The starting design is a 113-residue nanobody (VHH) that sits against the N-terminal loop and neighbouring helices of its target, a DUF4259 domain-containing protein from Intrasporangiaceae. All structures and binding effects described here are inferred by computation, not observed.

Target sequence: MGAWGTGPFQNDEALDFVAAVEEAGRSGRLGALGRPLEHVVRSGDYLIAPDVTEAVAAAGVVGAVLNPTESAGEPGLPEWAAQVPPERLDNELVELARRALRRALQPHDNEAYELWAEAGADAQWQDDVRRVLGWLGDRDD

Starting design: QVQLVESGGGLVQPGRSLRLSCAASGYNFNNEVVAWYRQAPGKQRELVASIFGDGTTNYADSVKGRFTISRDNGKNTVYLQMNSLKPEDTAVYYCNVVMTSYWGQGTQVTVSS

Predicted complex (target, then binder):
Amino acid sequence: MGAWGTGPFQNDEALDFVAAVEEAGRSGRLGALGRPLEHVVRSGDYLIAPDVTEAVAAAGVVGAVLNPTESAGEPGLPEWAAQVPPERLDNELVELARRALRRALQPHDNEAYELWAEAGADAQWQDDVRRVLGWLGDRDD
Amino acid sequence: QVQLVESGGGLVQPGRSLRLSCAASGYNFNNEVVAWYRQAPGKQRELVASIFGDGTTNYADSVKGRFTISRDNGKNTVYLQMNSLKPEDTAVYYCNVVMTSYWGQGTQVTVSS
Repeated sequence: MGAWGTGPFQNDEALDFVAAVEEAGRSGRLGALGRPLEHVVRSGDYLIAPDVTEAVAAAGVVGAVLNPTESAGEPGLPEWAAQVPPERLDNELVELARRALRRALQPHDNEAYELWAEAGADAQWQDDVRRVLGWLGDRDD
Repeated sequence: QVQLVESGGGLVQPGRSLRLSCAASGYNFNNEVVAWYRQAPGKQRELVASIFGDGTTNYADSVKGRFTISRDNGKNTVYLQMNSLKPEDTAVYYCNVVMTSYWGQGTQVTVSS
């Protein structure tokens, strides 16, 4: 799966994943978004790059639904995400996305980080992951 | 079938230049992130240079100012221009589409008097 930048949707793995989420339909898409997030959060083992990449893309979709203003214009962001009502996302999914991104930011046992770092782009990639984390926002009170 | 083929390596004297090419078949580079790495005997593989879809480039400190990475999408090829070569540049040079298992077989660069 190739990449053209460090953004959450600037790679083939992310775009294939997002297409699969869309194909799951309205009733299946929350589960489809949750699975890669759960995998990254629950794994005590080495995370391979596709797993981390899918988790970042899943969190990107969740974040775009929650914060369409901040995510507007993001390269590769699926247009259907803007049509999902934010109330369809329960707090558990949103918190799972935050936890997955915090795990993705940890360098240890993380092939996505290692490959970007080997290419000299770990800082750019981590900045993009933090940007997505910002879309997930603070939902107080 | 995806193949990346490096070429342009050889034996040269210090101070000379070489231009490496990484040509892809069965795969279109387009704006993909591509990197050149090198590995000397007994050492770990290290980044030499990388180029992003937006034209951003990164270079190892040891090659800054001497090496230039570029791409020609019309030829589906990424280049590494290596000027002012030093003996410590001696290595096998590989190209890779970053985040993929697509690697070339490598091309040997030897810089020796």

Numbering is sequential along each chain, not by an antibody scheme. The binder holds the target's loop through backbone-to-backbone hydrogen bonds, from V33 in CDR1 to A3 and from G53 in CDR2 to W4. Binder residues V33, F52, V98 and M99 gather around W116, on a target helix. Further along that helix, the framework's Y37 and R45 meet target E118, while binder L47 and S50 meet A119. Each round modifies the parent, meaning the best design so far.

## Round 1: G53A

Binder G53, in CDR2, shares a backbone hydrogen bond with target W4. The thing to know about G53A is that it is predicted to weaken the interaction. Alanine rests against W4, but the hydrogen bond disappears, as does the contact of binder M99 with target A112. The close backbone approach may need glycine's small size or flexibility.

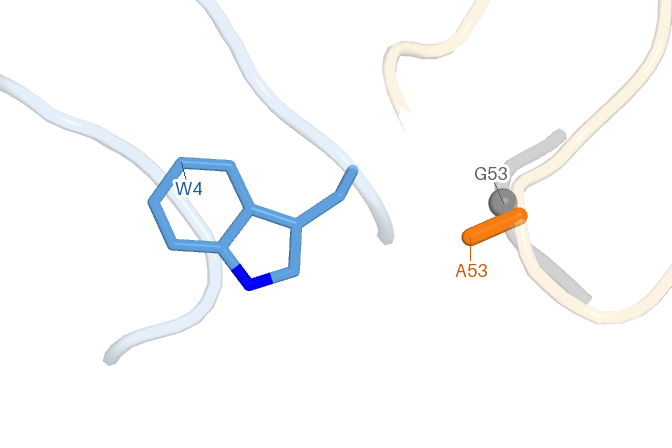
G53A beside target W4, with the old side chain in gray, the new one in orange and the target's residues in blue. Only one of the repeated predictions is pictured each time, with dashes for its possible hydrogen bonds; the description keeps to bonds found in a majority of the models.

## Round 2: V33A

Besides bonding to target A3, V33 in CDR1 lies against W4 and W116. With V33A in place, the modelled target is engaged far worse than by the parent. The backbone bond survives, but both tryptophan contacts go, and a new hydrogen bond from binder Y37 to the target's E118 backbone does not compensate. Valine's branches probably fill a hydrophobic space that alanine leaves empty.

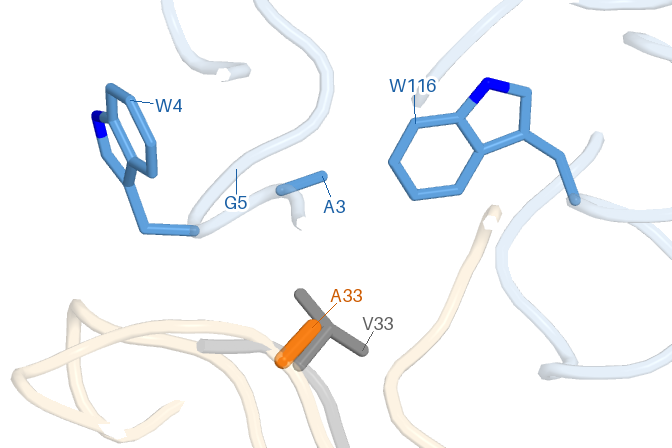
V33A with target A3, W4, G5 and W116.

## Round 3: Y27L, G53S and T100L

Each CDR receives a replacement. In the parent, Y27 grazes target G2, G53 bonds to W4, and T100 leans on M1. With all three in place, predicted binding falls steeply. No reliable pose emerges, so contacts cannot explain the loss. Removing G53 is a suspect after round 1, but its share cannot be separated.

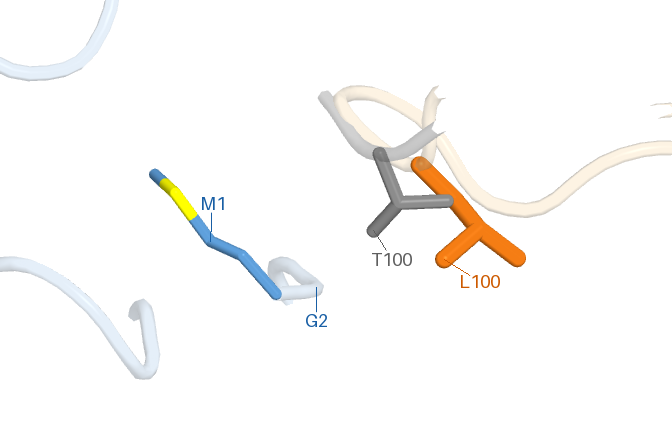
T100L near target M1 and G2.

## Round 4: N31S

N31, in CDR1, only brushes target A3 and W4. Modelling suggests that the binder loses affinity upon N31S. Serine still skims W4, but the G53 backbone bond is lost, along with the contacts of binder F52 with target W116 and binder M99 with target A112. The asparagine may help indirectly, by keeping the binding loops in position.

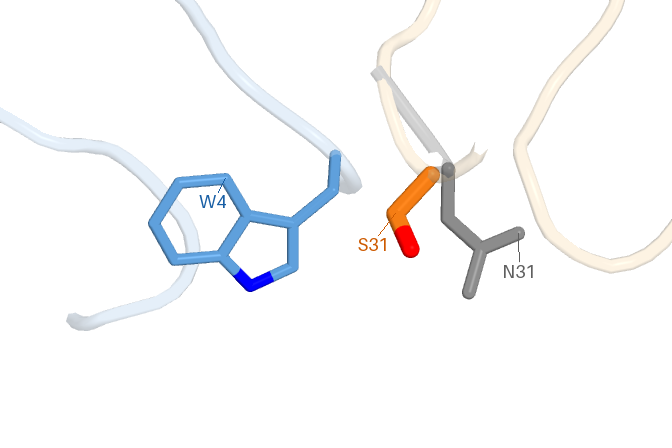
N31S next to target W4.

## Round 5: V33F

An aromatic ring replaces the binder valine that touches target W4 and W116. The predicted outcome is a large loss of affinity. F33 keeps valine's partners and also reaches target A121, but elsewhere on the binder E32 parts from G2, F52 parts from W116, and G53 loses its bond to W4. The ring seems to wedge its neighbours away. Together with V33A, this suggests a space closely matched to valine.

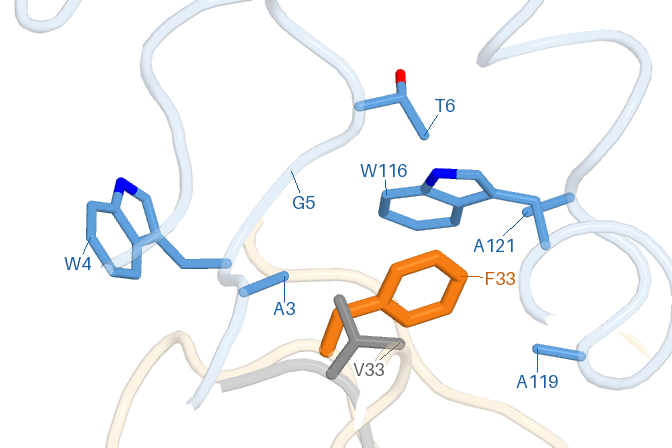
V33F among target A3, W4, W116 and A121.

## Round 6: N31Y, S50Y and F52L

Binder N31 lightly touches target A3 and W4. In CDR2, S50 hydrogen-bonds to the target's A119 backbone, and F52 lies against T6, W116 and A121. The triple variant probably binds far less strongly, by this calculation. Its placement is too uncertain to read contacts from. Two new tyrosines could crowd the interface, though no single replacement can be blamed from this round.

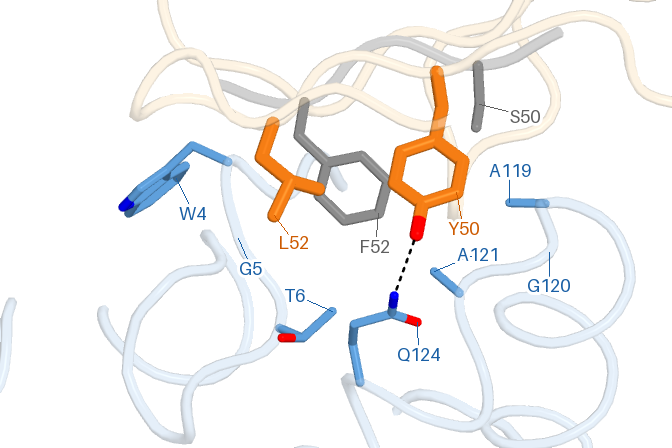
F52L and S50Y near target W4, T6, A119 and A121.

## Round 7: V98T, M99F and T100I

In CDR3, V98 touches target W116 and A119, M99 touches A112, L115 and W116, and T100 touches M1. These replacements together are predicted to weaken the interaction. T98 keeps W116 but loses A119, F99 exchanges A112 for A49, and I100 adds G2. Binder Y37 also gains a bond to the target's E118 backbone. A polar hydroxyl in the hydrophobic setting of position 98 is a plausible cost, although it is not tested alone.

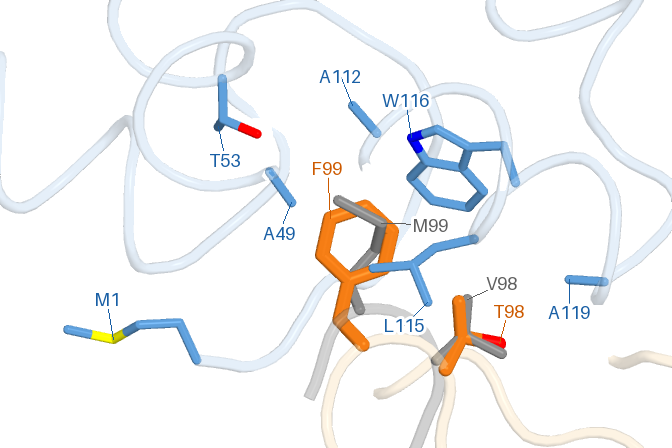
M99F and V98T with target A49, A112, L115, W116 and A119.

## Round 8: S50F

This replacement removes the small CDR2 side chain that bonds to the backbone of target A119. With S50F in place, the target is expected to be engaged far worse than by the parent. The complex has no dependable arrangement. Phenylalanine cannot make serine's hydrogen bond and is probably too large to fit against the end of the helix.

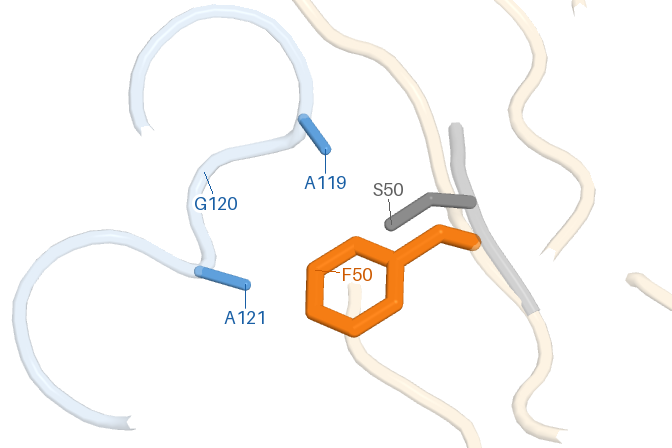
S50F facing target A119, G120 and A121.

## Round 9: Y27L, F52Y and T100W

The parent's Y27 just reaches target G2, its F52 contacts T6, W116 and A121, and its T100 meets M1. With these replacements, computed binding falls sharply. No trustworthy pose is available to show why. Extra bulk at 52 or 100 could be responsible, as could Y27L, which also appears in round 3.

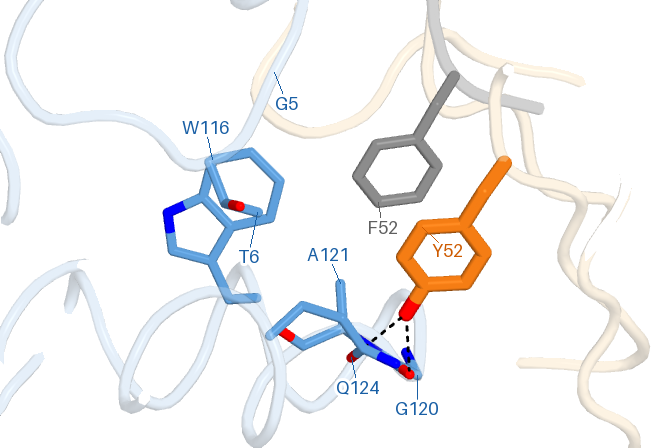
F52Y with target T6, W116, A121 and Q124.

## Round 10: F52L

One replacement from round 6 now comes alone, exchanging the CDR2 ring that rests on target T6, W116 and A121 for leucine. Modelling suggests that the binder gains affinity, and this variant becomes the parent in place of the starting design.

L52 makes only glancing contact with target W4, T6 and A121. However, binder S50 now presses against A119 and binder N58 against G120, while M99 loses A112. The smaller side chain may let the rest of CDR2 settle closer. The loss in round 6 therefore probably involves one or both tyrosines.

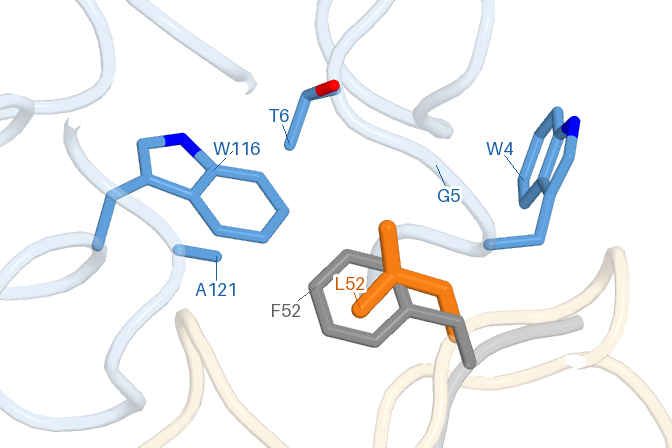
F52L with target W4, T6, W116 and A121.

## Round 11: V33P, S50T and G53S

All three binder positions hydrogen-bond to the target's backbone: V33 at A3, S50 at A119 and G53 at W4. The predicted outcome is a large loss of affinity, with no well-defined binding geometry. Proline lacks the amide hydrogen that a backbone donates, threonine adds a branch, and serine gives up glycine's freedom. Any of these could disturb the bonds.

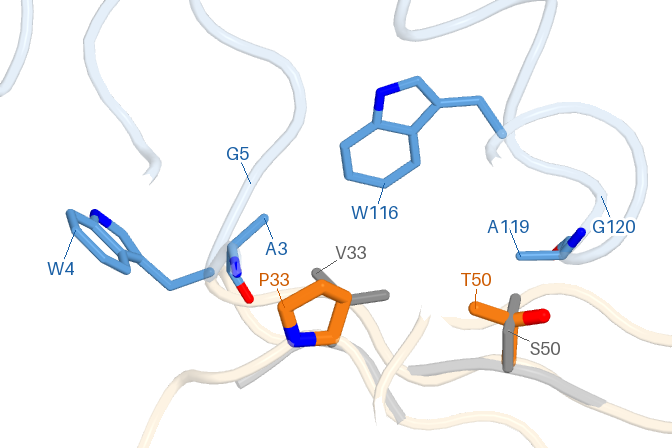
V33P and S50T, laid onto the earlier design's pose, with target A3, W4, W116 and A119.

## Round 12: S50Y

In the current parent, S50 both bonds to target A119 and lies against it. The S50Y variant is predicted to bind far less strongly, and it cannot be placed with confidence. Tyrosine has a hydroxyl, but carries it much further from the backbone than serine does. As with phenylalanine, the likely problem is lack of room for a ring.

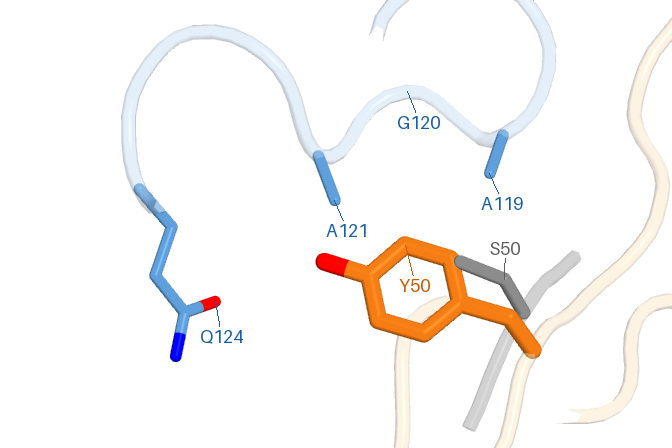
S50Y beside target A119, G120, A121 and Q124.

## Round 13: V33H, L52M and Y102M

Binder V33 engages target A3, W4 and W116, L52 skims W4, T6 and A121, and Y102 in CDR3 has no lasting target contact. This combination greatly weakens the computed interaction and leaves the pose unresolved. A larger, polar histidine at the size-sensitive position 33 is the likeliest cause, though the other replacements may contribute.

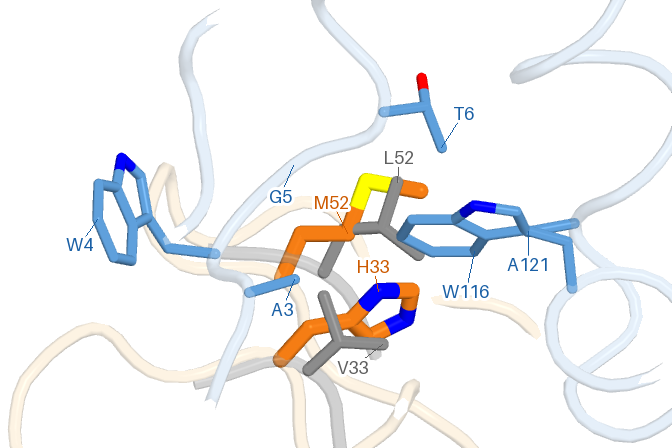
V33H and L52M near target A3, W4, T6, W116 and A121.

## Round 14: E32R

E32, in CDR1, touches target G2 and hydrogen-bonds to the A3 backbone, with its carboxylate near that of target D12. With E32R in place, the target is predicted to be engaged better than by the parent, and the replacement is carried forward with F52L.

Arginine gives up the G2 and A3 contacts, lies against W4 and forms a salt bridge with D12. Binder Y27 gains a hydrogen bond to the target's M1 backbone. Turning a repulsion between like charges into an attraction probably accounts for much of the gain.

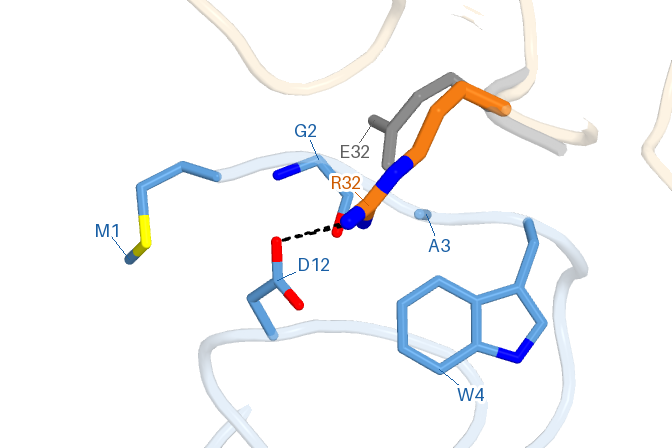
E32R with target G2, A3, W4 and D12.

## Round 15: M99W

The parent's M99, in CDR3, rests on target L115 and W116. With M99W in place, predicted binding stays about level, and the parent is retained. Tryptophan keeps both contacts and adds target A49 and A112. Meanwhile binder Y27 loses its bond to M1, and binder R45 its salt bridge with E118. The site appears to accept a large ring, with the gains perhaps offset by the losses elsewhere.

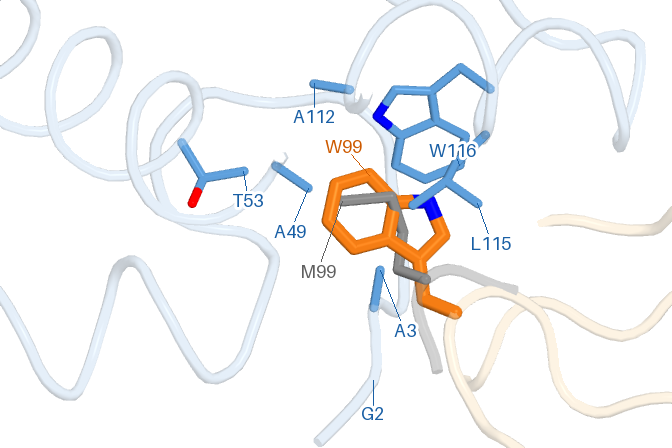
M99W among target A49, A112, L115 and W116.

## Round 16: F29I, R32Y and M99F

In CDR1, F29 makes no persistent target contact, while R32 touches target W4 and pairs with D12. M99 in CDR3 sits on L115 and W116. Modelling suggests that the binder gains affinity, and all three replacements are kept.

Y32 spreads across target G2, A3, W4 and D12 and hydrogen-bonds to D12, so a positive charge seems unnecessary there. F99 adds A49 to methionine's contacts. I29 has no steady partner on the target, and binder Y27 loses its bond to M1. Broader packing at 32 and 99 may explain the gain, but no replacement can be credited individually.

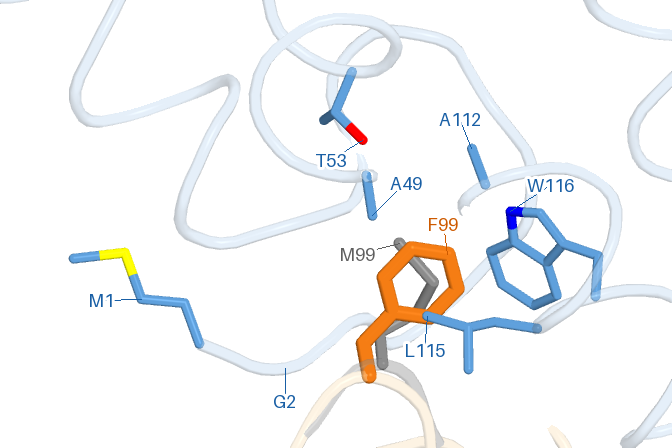
M99F with target A49, T53, A112, L115 and W116.

## The resulting design

The best design overall is that of round 16. It differs from the start by F29I, E32Y, F52L and M99F, and is predicted to bind far better, with a confidently modelled interface.

Final design: QVQLVESGGGLVQPGRSLRLSCAASGYNINNYVVAWYRQAPGKQRELVASILGDGTTNYADSVKGRFTISRDNGKNTVYLQMNSLKPEDTAVYYCNVVFTSYWGQGTQVTVSS

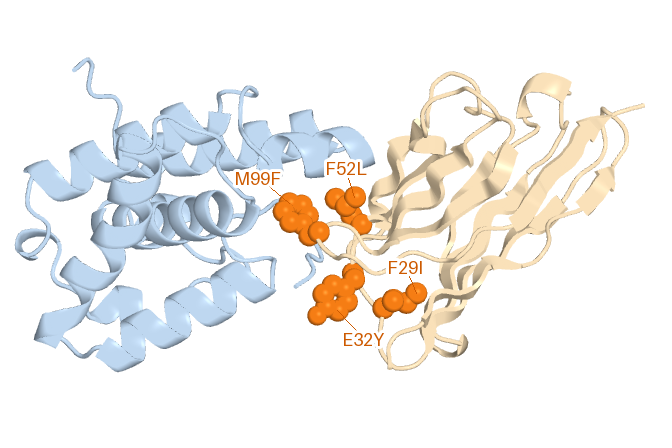
The whole final complex, with the target in pale blue, the binder in pale orange and the side chains that differ from the start as orange spheres.

## What this target wants

The predictions favor a binder that pairs with the backbone of the target's N-terminal loop while covering the hydrophobic surface around W116. Three compact binder residues carry this arrangement: valine at 33 against A3, W4 and W116, glycine at 53 bonded to W4, and serine at 50 bonded to A119. Around them, binder Y37 holds target E118, L47 and V98 cover A119, and N58 meets G120 and Q124.

At binder position 32, the predictions favor a partner for target D12, either arginine or, in the final combination, tyrosine. Position 52 does better with leucine than with phenylalanine. Position 99 accommodates a sizeable hydrophobic side chain against target L115 and W116, although more bulk alone brings no predicted gain.

The predictions disfavor a negative charge at 32, a smaller or much larger residue at 33, aromatic rings at 50, a side chain at 53, and serine in place of N31. A replacement is best judged across the whole interface, since the contacts it adds may come at the expense of its neighbours'.